Client: The target is an OmpR/PhoB-type domain-containing protein from Sinorhizobium: MRGCLTPAEIRVFDKLLASGPEGIAKVDLSIHLFGDLGTAESKMNRTAKLVSRIRQKLDRYGYHIQRNPPLKHGVYRLIPEAA

The starting design is an antibody Fv: VH: QVQLVQSGAEVKKPGSSVKVSCKASGGSFNEHPYSWVRQAPGQGLEWMGWIIPPFGITNYAQKFQGRVIITADESSNTAYMELNSLKSEDTAVYYCAKAEVIPLGKGGRNKRMVIDIWGQGTMVTVSS VL: DIVLTQTPLSLPVSLGDQASISCRSSQSLLFSNGNNALHWYLQKPGQSPKLLIYKASNRYSGVPDRFSGSGSGTDFTLKISRVEAEDLGVYFCSQGYYLTTHTFGAGTKLELK

Co-folded model of the target and the binder:
Amino acid sequence: MRGCLTPAEIRVFDKLLASGPEGIAKVDLSIHLFGDLGTAESKMNRTAKLVSRIRQKLDRYGYHIQRNPPLKHGVYRLIPEAA
Amino acid sequence: QVQLVQSGAEVKKPGSSVKVSCKASGGSFNEHPYSWVRQAPGQGLEWMGWIIPPFGITNYAQKFQGRVIITADESSNTAYMELNSLKSEDTAVYYCAKAEVIPLGKGGRNKRMVIDIWGQGTMVTVSS
Amino acid sequence: DIVLTQTPLSLPVSLGDQASISCRSSQSLLFSNGNNALHWYLQKPGQSPKLLIYKASNRYSGVPDRFSGSGSGTDFTLKISRVEAEDLGVYFCSQGYYLTTHTFGAGTKLELK
């Protein structure tokens, strides 16, 4: 258990970290977390809430989870804050 | 007050690897980034990289990219630095160090690392 | 990469002298609120480095007030108003302007004449 993260948050974050500079589509992240069963809307909302909680915990370290990077609508990626 | 205690000196042959440990005590291991800095005999300080332990986020100096692996183990409050494909030029004292993250800009923006607490250093000698 | 250039590389002094060490950066280290990502360390013989000054001018906890830092942007100075024996060693400036990198100057050895 990584102290400041819940088990669900660890699963989300490890996938974001592994996705590198390209990031991961929000829909693919939701399938990673919750599989194919259930509604897409419910899984996407739950995914967004987990990402929001992780984002708050990252803020103190100067890292962000960027939503919809340029030319990449519907994508999350982990980035350091700009200079 | 955080204290950092490193593993003991190592003698290695060229082509091998070394893994140095850094145990933190007296504070919250997961609240701080950890840096590795080396110093060859008679030379200056050379930053190698850092890790944010709860997230596993790492950054490496370009010179060491591909040869260095920095990890952390929350359960033992220990950071690790592994340097592969050792050469004689890698003979140095290897320091672990704790950083603070502080805002440099208005409104809490522009968070940056400041190294504040250093371990005692680990001498790694690479000789044939 | 941001390069830090320290001068002098060696600074012979007598105890009680004022000492002044320069650090110049290849690019500005200044943020919009006036803070600079420039820090100073002292490494005494046989010891690990210790933080003296952070953000160009802020003394770290326990650092005597004879140490002062100044400068902004690309030019920075560390001054010691009256050198004592425990101040001898190598002084390094460092920069952390980008979150993802950190570099050190080559060092200035403060030593007795």

Consultant: All structures and binding effects here are computed from modelled interfaces, not measured.

Client: Take H:E31N+H:I57G, where H: and L: mark the binder's chains, each numbered sequentially, and unprefixed residues are the target's. H:E31 grazes R60 and Y61, while H:I57 rests against F13, Y63 and L78. How does this variant's predicted binding stack up against the reference, our starting design?

Consultant: Far behind it, with no reliable binding pose. Glycine probably leaves that hydrophobic patch uncovered, though either change could be responsible.

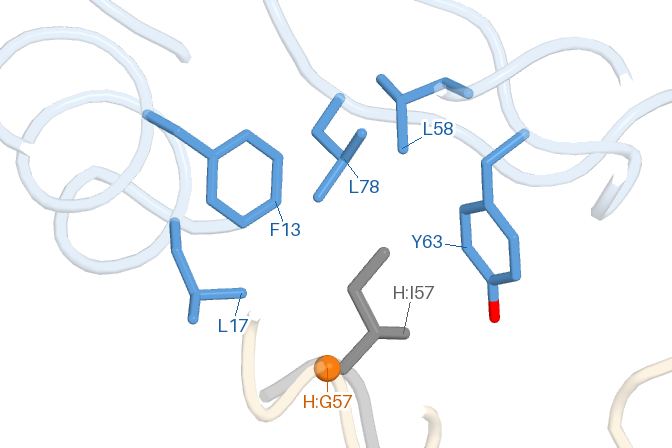
H:I57G, overlaid on the starting pose near F13, Y63 and L78, with the old side chain gray, the new orange and target residues blue. In every panel, a dashed line is a polar contact in that particular model; only those that persist from model to model count as bonds in the text.

Client: H:N110 hydrogen-bonds to E81 through its backbone. Does H:N110T reduce predicted affinity?

Consultant: No, it leaves it about as is. Threonine touches and hydrogen-bonds to E81, but H:K111 loses its packing and backbone-directed hydrogen bond with D59. The effects may cancel, and the reference stands.

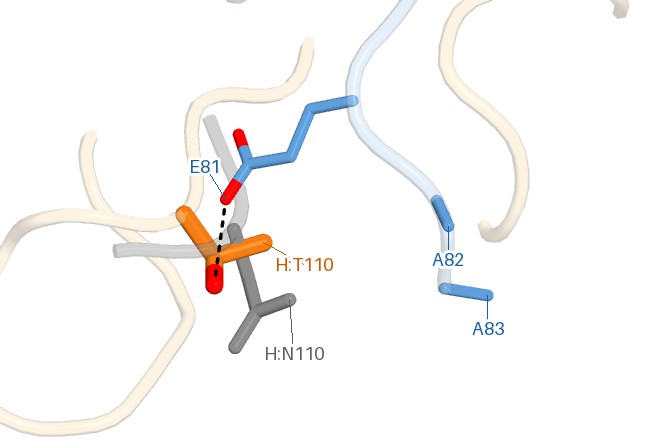
H:N110T beside E81, A82 and A83.

Client: The backbone of H:N30 bonds to Y61. Where does H:N30R stand in predicted binding?

Consultant: Level with the reference, so it is not kept. Arginine lies against G3 instead, apparently an even trade.

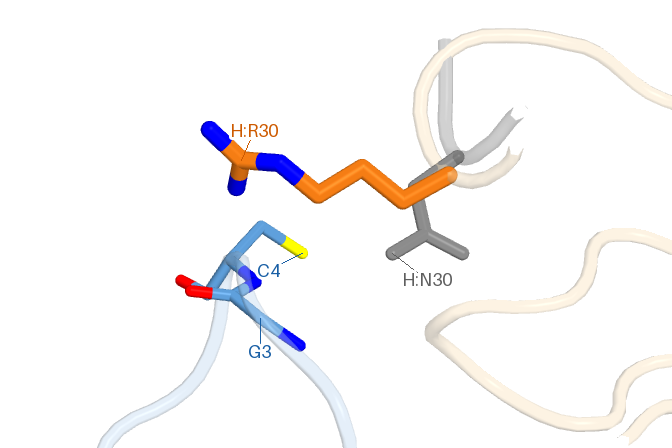
H:N30R beside G3 and C4.

Client: H:F55 sits among C4, L5, F13, K57, L58 and Y61, with a backbone bond to R2. Does H:F55I improve modelled recognition?

Consultant: No, recognition worsens sharply, and the model cannot place the binder confidently. Isoleucine is hydrophobic too, so this pocket probably needs the ring's reach and flat shape.

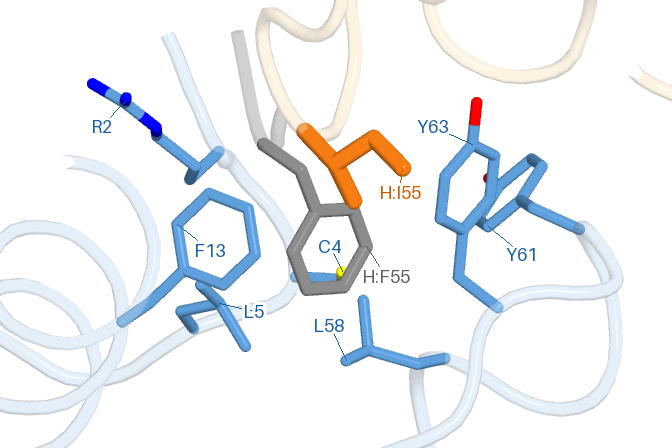
H:F55I among L5, F13, L58 and Y61.

Client: H:P54 touches C4 and makes a backbone bond to R2. Does H:P54T compromise predicted binding?

Consultant: No, it's an improvement and becomes the reference. Threonine keeps the R2 bond and packs against L5, while the H:E31 backbone gains a bond to Y61. A small, branched side chain may fit this pocket edge better than proline's ring.

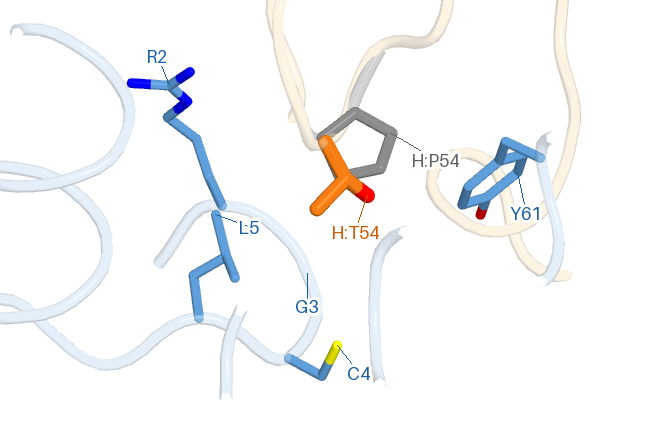
H:P54T near R2, C4 and L5.

Client: H:T54 now contacts R2 and L5, and L:T101 has no persistent target contact. Is H:T54P+L:T101S likely to make the binder stickier?

Consultant: No, likely less sticky. Proline retains the R2 bond, but the L5 contact and the H:E31 bond to Y61 disappear. That fits the earlier preference for threonine, although L:S101, still away from the target, may contribute.

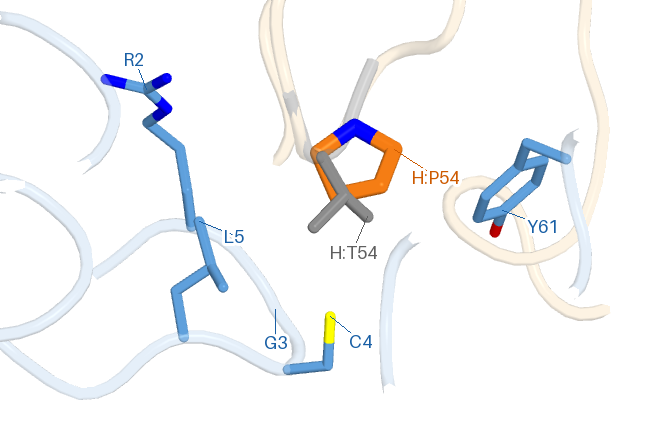
H:T54P near R2, L5 and Y61.

Client: H:T54S+H:R112M changes that same threonine and an arginine that skims E81, A82 and A83. How does its predicted binding stack up?

Consultant: Far behind the reference. Serine touches C4 but gives up R2 and L5, and methionine makes no lasting contact. H:F55 gains C4, but H:K111 loses its E81 bond and L:L99 leaves Y63 and P80. The missing methyl group, the missing charge or both could matter.

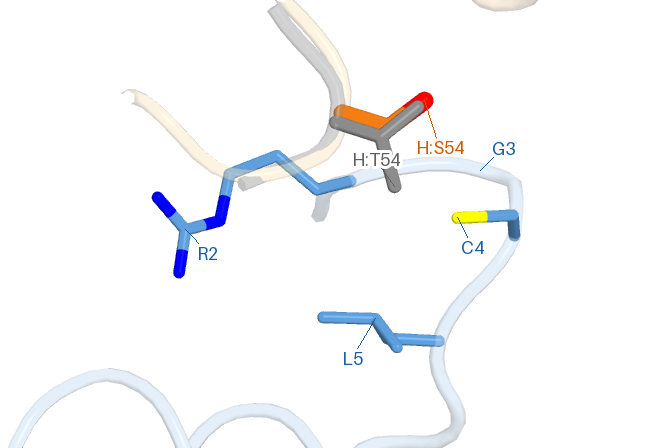
H:T54S near R2, C4 and L5.

Client: H:G56 only brushes R2 and L17, and H:R112 skims the target's tail. Does H:G56N+H:R112F reduce predicted affinity?

Consultant: Yes, it reduces it. Asparagine adds no firm contact and phenylalanine does not engage, though L:F31 gains A83. Both variants that remove the charge at H:112 fall behind, but neither isolates it.

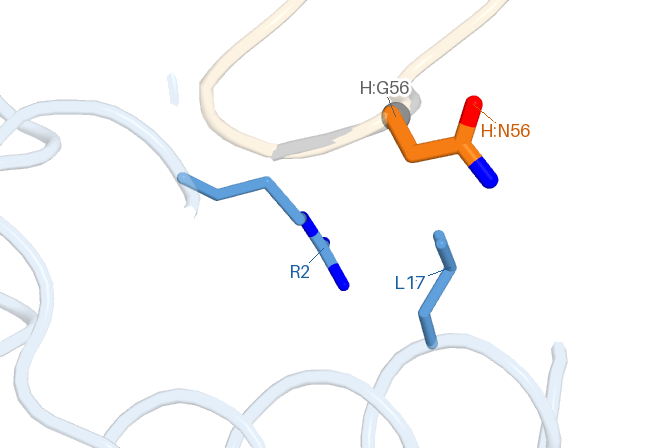
H:G56N beside R2 and L17.

Client: H:V101 leans on Y61. Where does H:V101L stand in predicted binding?

Consultant: Behind the reference. Leucine still meets Y61, but the H:E31 backbone bond to that tyrosine is lost. The longer side chain may disturb the fit around the ring.

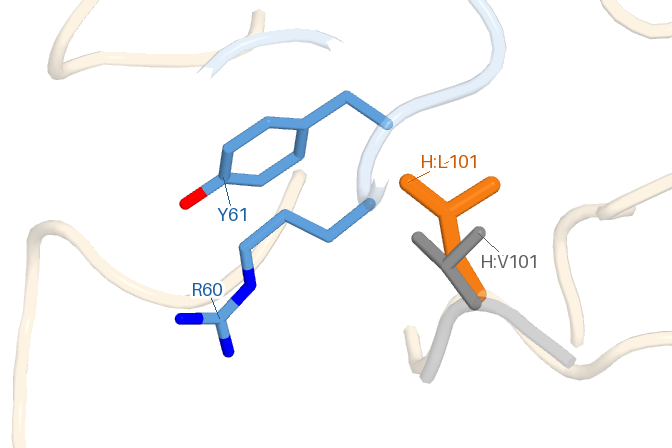
H:V101L beside R60 and Y61.

Client: H:G56 lies just at the edge of R2 and L17, and H:L104 has no stable contact. Does H:G56H+H:L104M improve modelled recognition?

Consultant: Yes, recognition improves, and both changes enter the reference. Histidine packs against R2, although H:E74 loses its bonds to the R2 and G3 backbone. Methionine stays clear of the target. A ring lying along the arginine is a plausible benefit, but the credit cannot be divided.

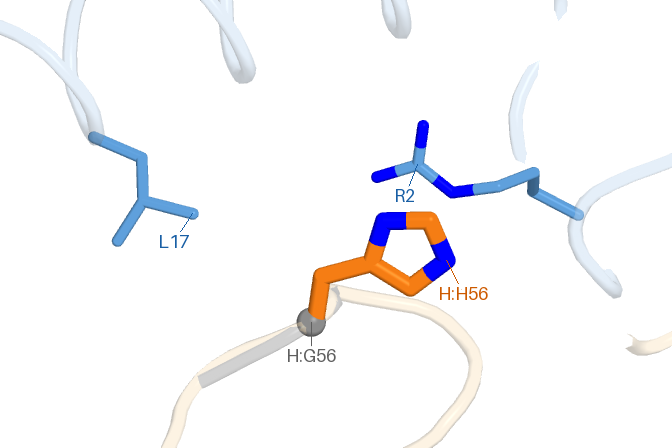
H:G56H beside R2 and L17.

Client: The H:E31 backbone now bonds to R60, and H:I52 contacts Y61 and Y63. Does H:E31D+H:I52L compromise predicted binding?

Consultant: Yes, it does. Aspartate hardly reaches R60 or Y61, leucine keeps only Y61, and H:N30 loses its Y61 bond. Both changes preserve chemical character, which suggests that length or branching matters here.

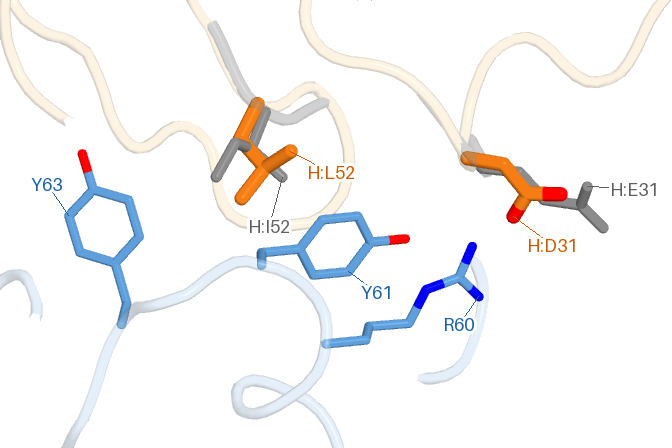
H:I52L and H:E31D near R60, Y61 and Y63.

Client: H:N30 touches G3 and bonds to Y61, while L:T100 rests on P80. Is H:N30I+L:T100W likely to make the binder stickier?

Consultant: No, likely unchanged, so the reference stays. Isoleucine keeps only G3, and tryptophan stays on P80. New hydrogen bonds from H:E74 to the G3 backbone and from H:N110 to E81 may offset the lost one.

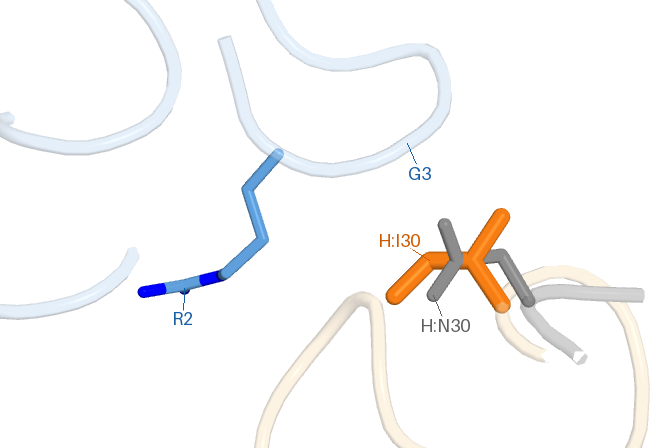
H:N30I beside R2 and G3.

Client: L:T100Y replaces that same threonine on P80. How does its predicted binding stack up?

Consultant: Behind the reference. Tyrosine also sits on P80, so the contacts do not explain the drop. Bulk alone is a doubtful reason, since the variant carrying tryptophan holds level.

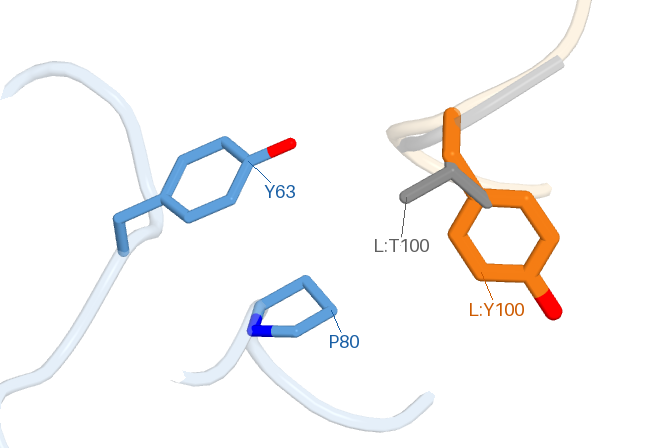
L:T100Y beside Y63 and P80.

Client: L:L99 lies across G62, Y63 and P80. Does L:L99E reduce predicted affinity?

Consultant: Yes, greatly. Glutamate keeps G62 and Y63 but loses P80. Putting a charged group against this largely nonpolar surface probably costs hydration with little in return.

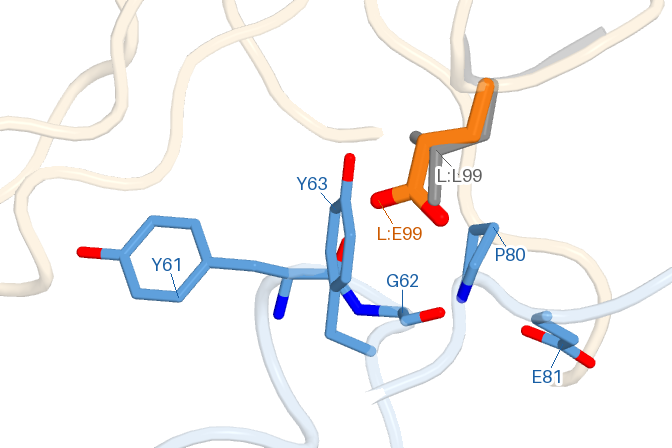
L:L99E near G62, Y63 and P80.

Client: H:T54 still packs against L5 and bonds to R2. Where does H:T54Y stand in predicted binding?

Consultant: Far behind the reference. Tyrosine swaps those contacts for G3, C4 and Y61, and H:N30 loses its Y61 bond, though H:N110 gains one to E81. The ring is probably too large for the spot threonine occupies.

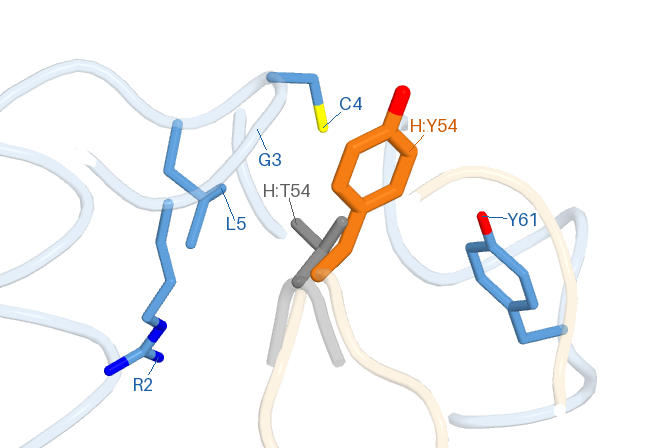
H:T54Y among G3, C4, L5 and Y61.

Client: H:R112 now just grazes A82, and L:Y60 makes no consistent contact. Does H:R112K+L:Y60E improve modelled recognition?

Consultant: Yes, recognition improves, making this the reference. Lysine only brushes E81, A82 and A83, glutamate stays off the target, and H:K111 gains packing against D59. The benefit may be indirect, and neither change can claim it alone.

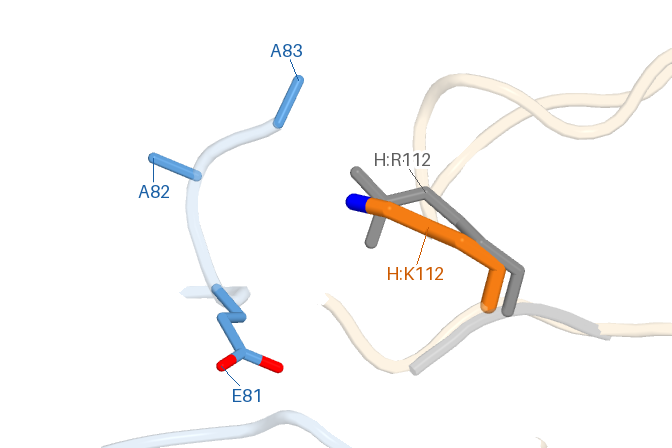
H:R112K beside E81, A82 and A83.

Client: H:F55 fills the pocket of L5, F13, K57, L58 and Y61. H:K111 forms a salt bridge with D59, bonds to its backbone and to E81, and touches R60 and G62. Does H:F55S+H:K111H compromise predicted binding?

Consultant: Yes, severely, and no dependable pose emerges. Serine cannot fill that pocket, and the shorter, mostly neutral histidine is unlikely to keep the salt bridge. Either loss might suffice.

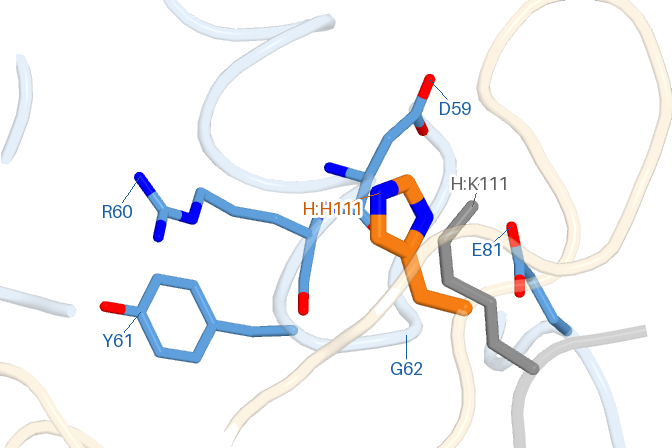
H:K111H near D59, R60, G62 and E81.

Client: Which design is best overall?

Consultant: The one carrying H:P54T+H:G56H+H:L104M+H:R112K+L:Y60E. It has a confidently modelled interface and is predicted to bind far better than the start: VH: QVQLVQSGAEVKKPGSSVKVSCKASGGSFNEHPYSWVRQAPGQGLEWMGWIIPTFHITNYAQKFQGRVIITADESSNTAYMELNSLKSEDTAVYYCAKAEVIPMGKGGRNKKMVIDIWGQGTMVTVSS VL: DIVLTQTPLSLPVSLGDQASISCRSSQSLLFSNGNNALHWYLQKPGQSPKLLIYKASNRESGVPDRFSGSGSGTDFTLKISRVEAEDLGVYFCSQGYYLTTHTFGAGTKLELK

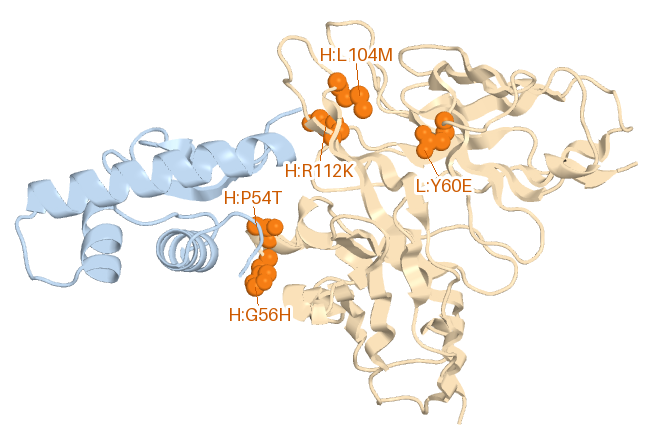
The final complex, with the target pale blue, the binder pale orange and the changed side chains as orange spheres.

Client: What does this target want from a binder?

Consultant: The predictions favor a closely fitted hydrophobic core. That means phenylalanine at H:55 in the pocket around L5, F13 and L58, valine at H:101 on Y61, and leucine at L:99 across Y63 and P80. Isoleucines at H:52 and H:57 cover the neighbouring aromatic residues, though neither is tested alone. H:W50 and H:N59, both untested, also hold Y63.

At the rim, they favor threonine at H:54 against L5. With less certainty, they favor histidine at H:56 along R2, lysine at H:111 paired with D59, and a positive charge at H:112. H:30 and H:110 appear more tolerant.

The changes to avoid are those that shrink the core side chains, put a charge at L:99, or place tyrosine at H:54 or L:100. Even mild swaps around Y61 can weaken predicted binding, so shape seems to matter as much as hydrophobicity.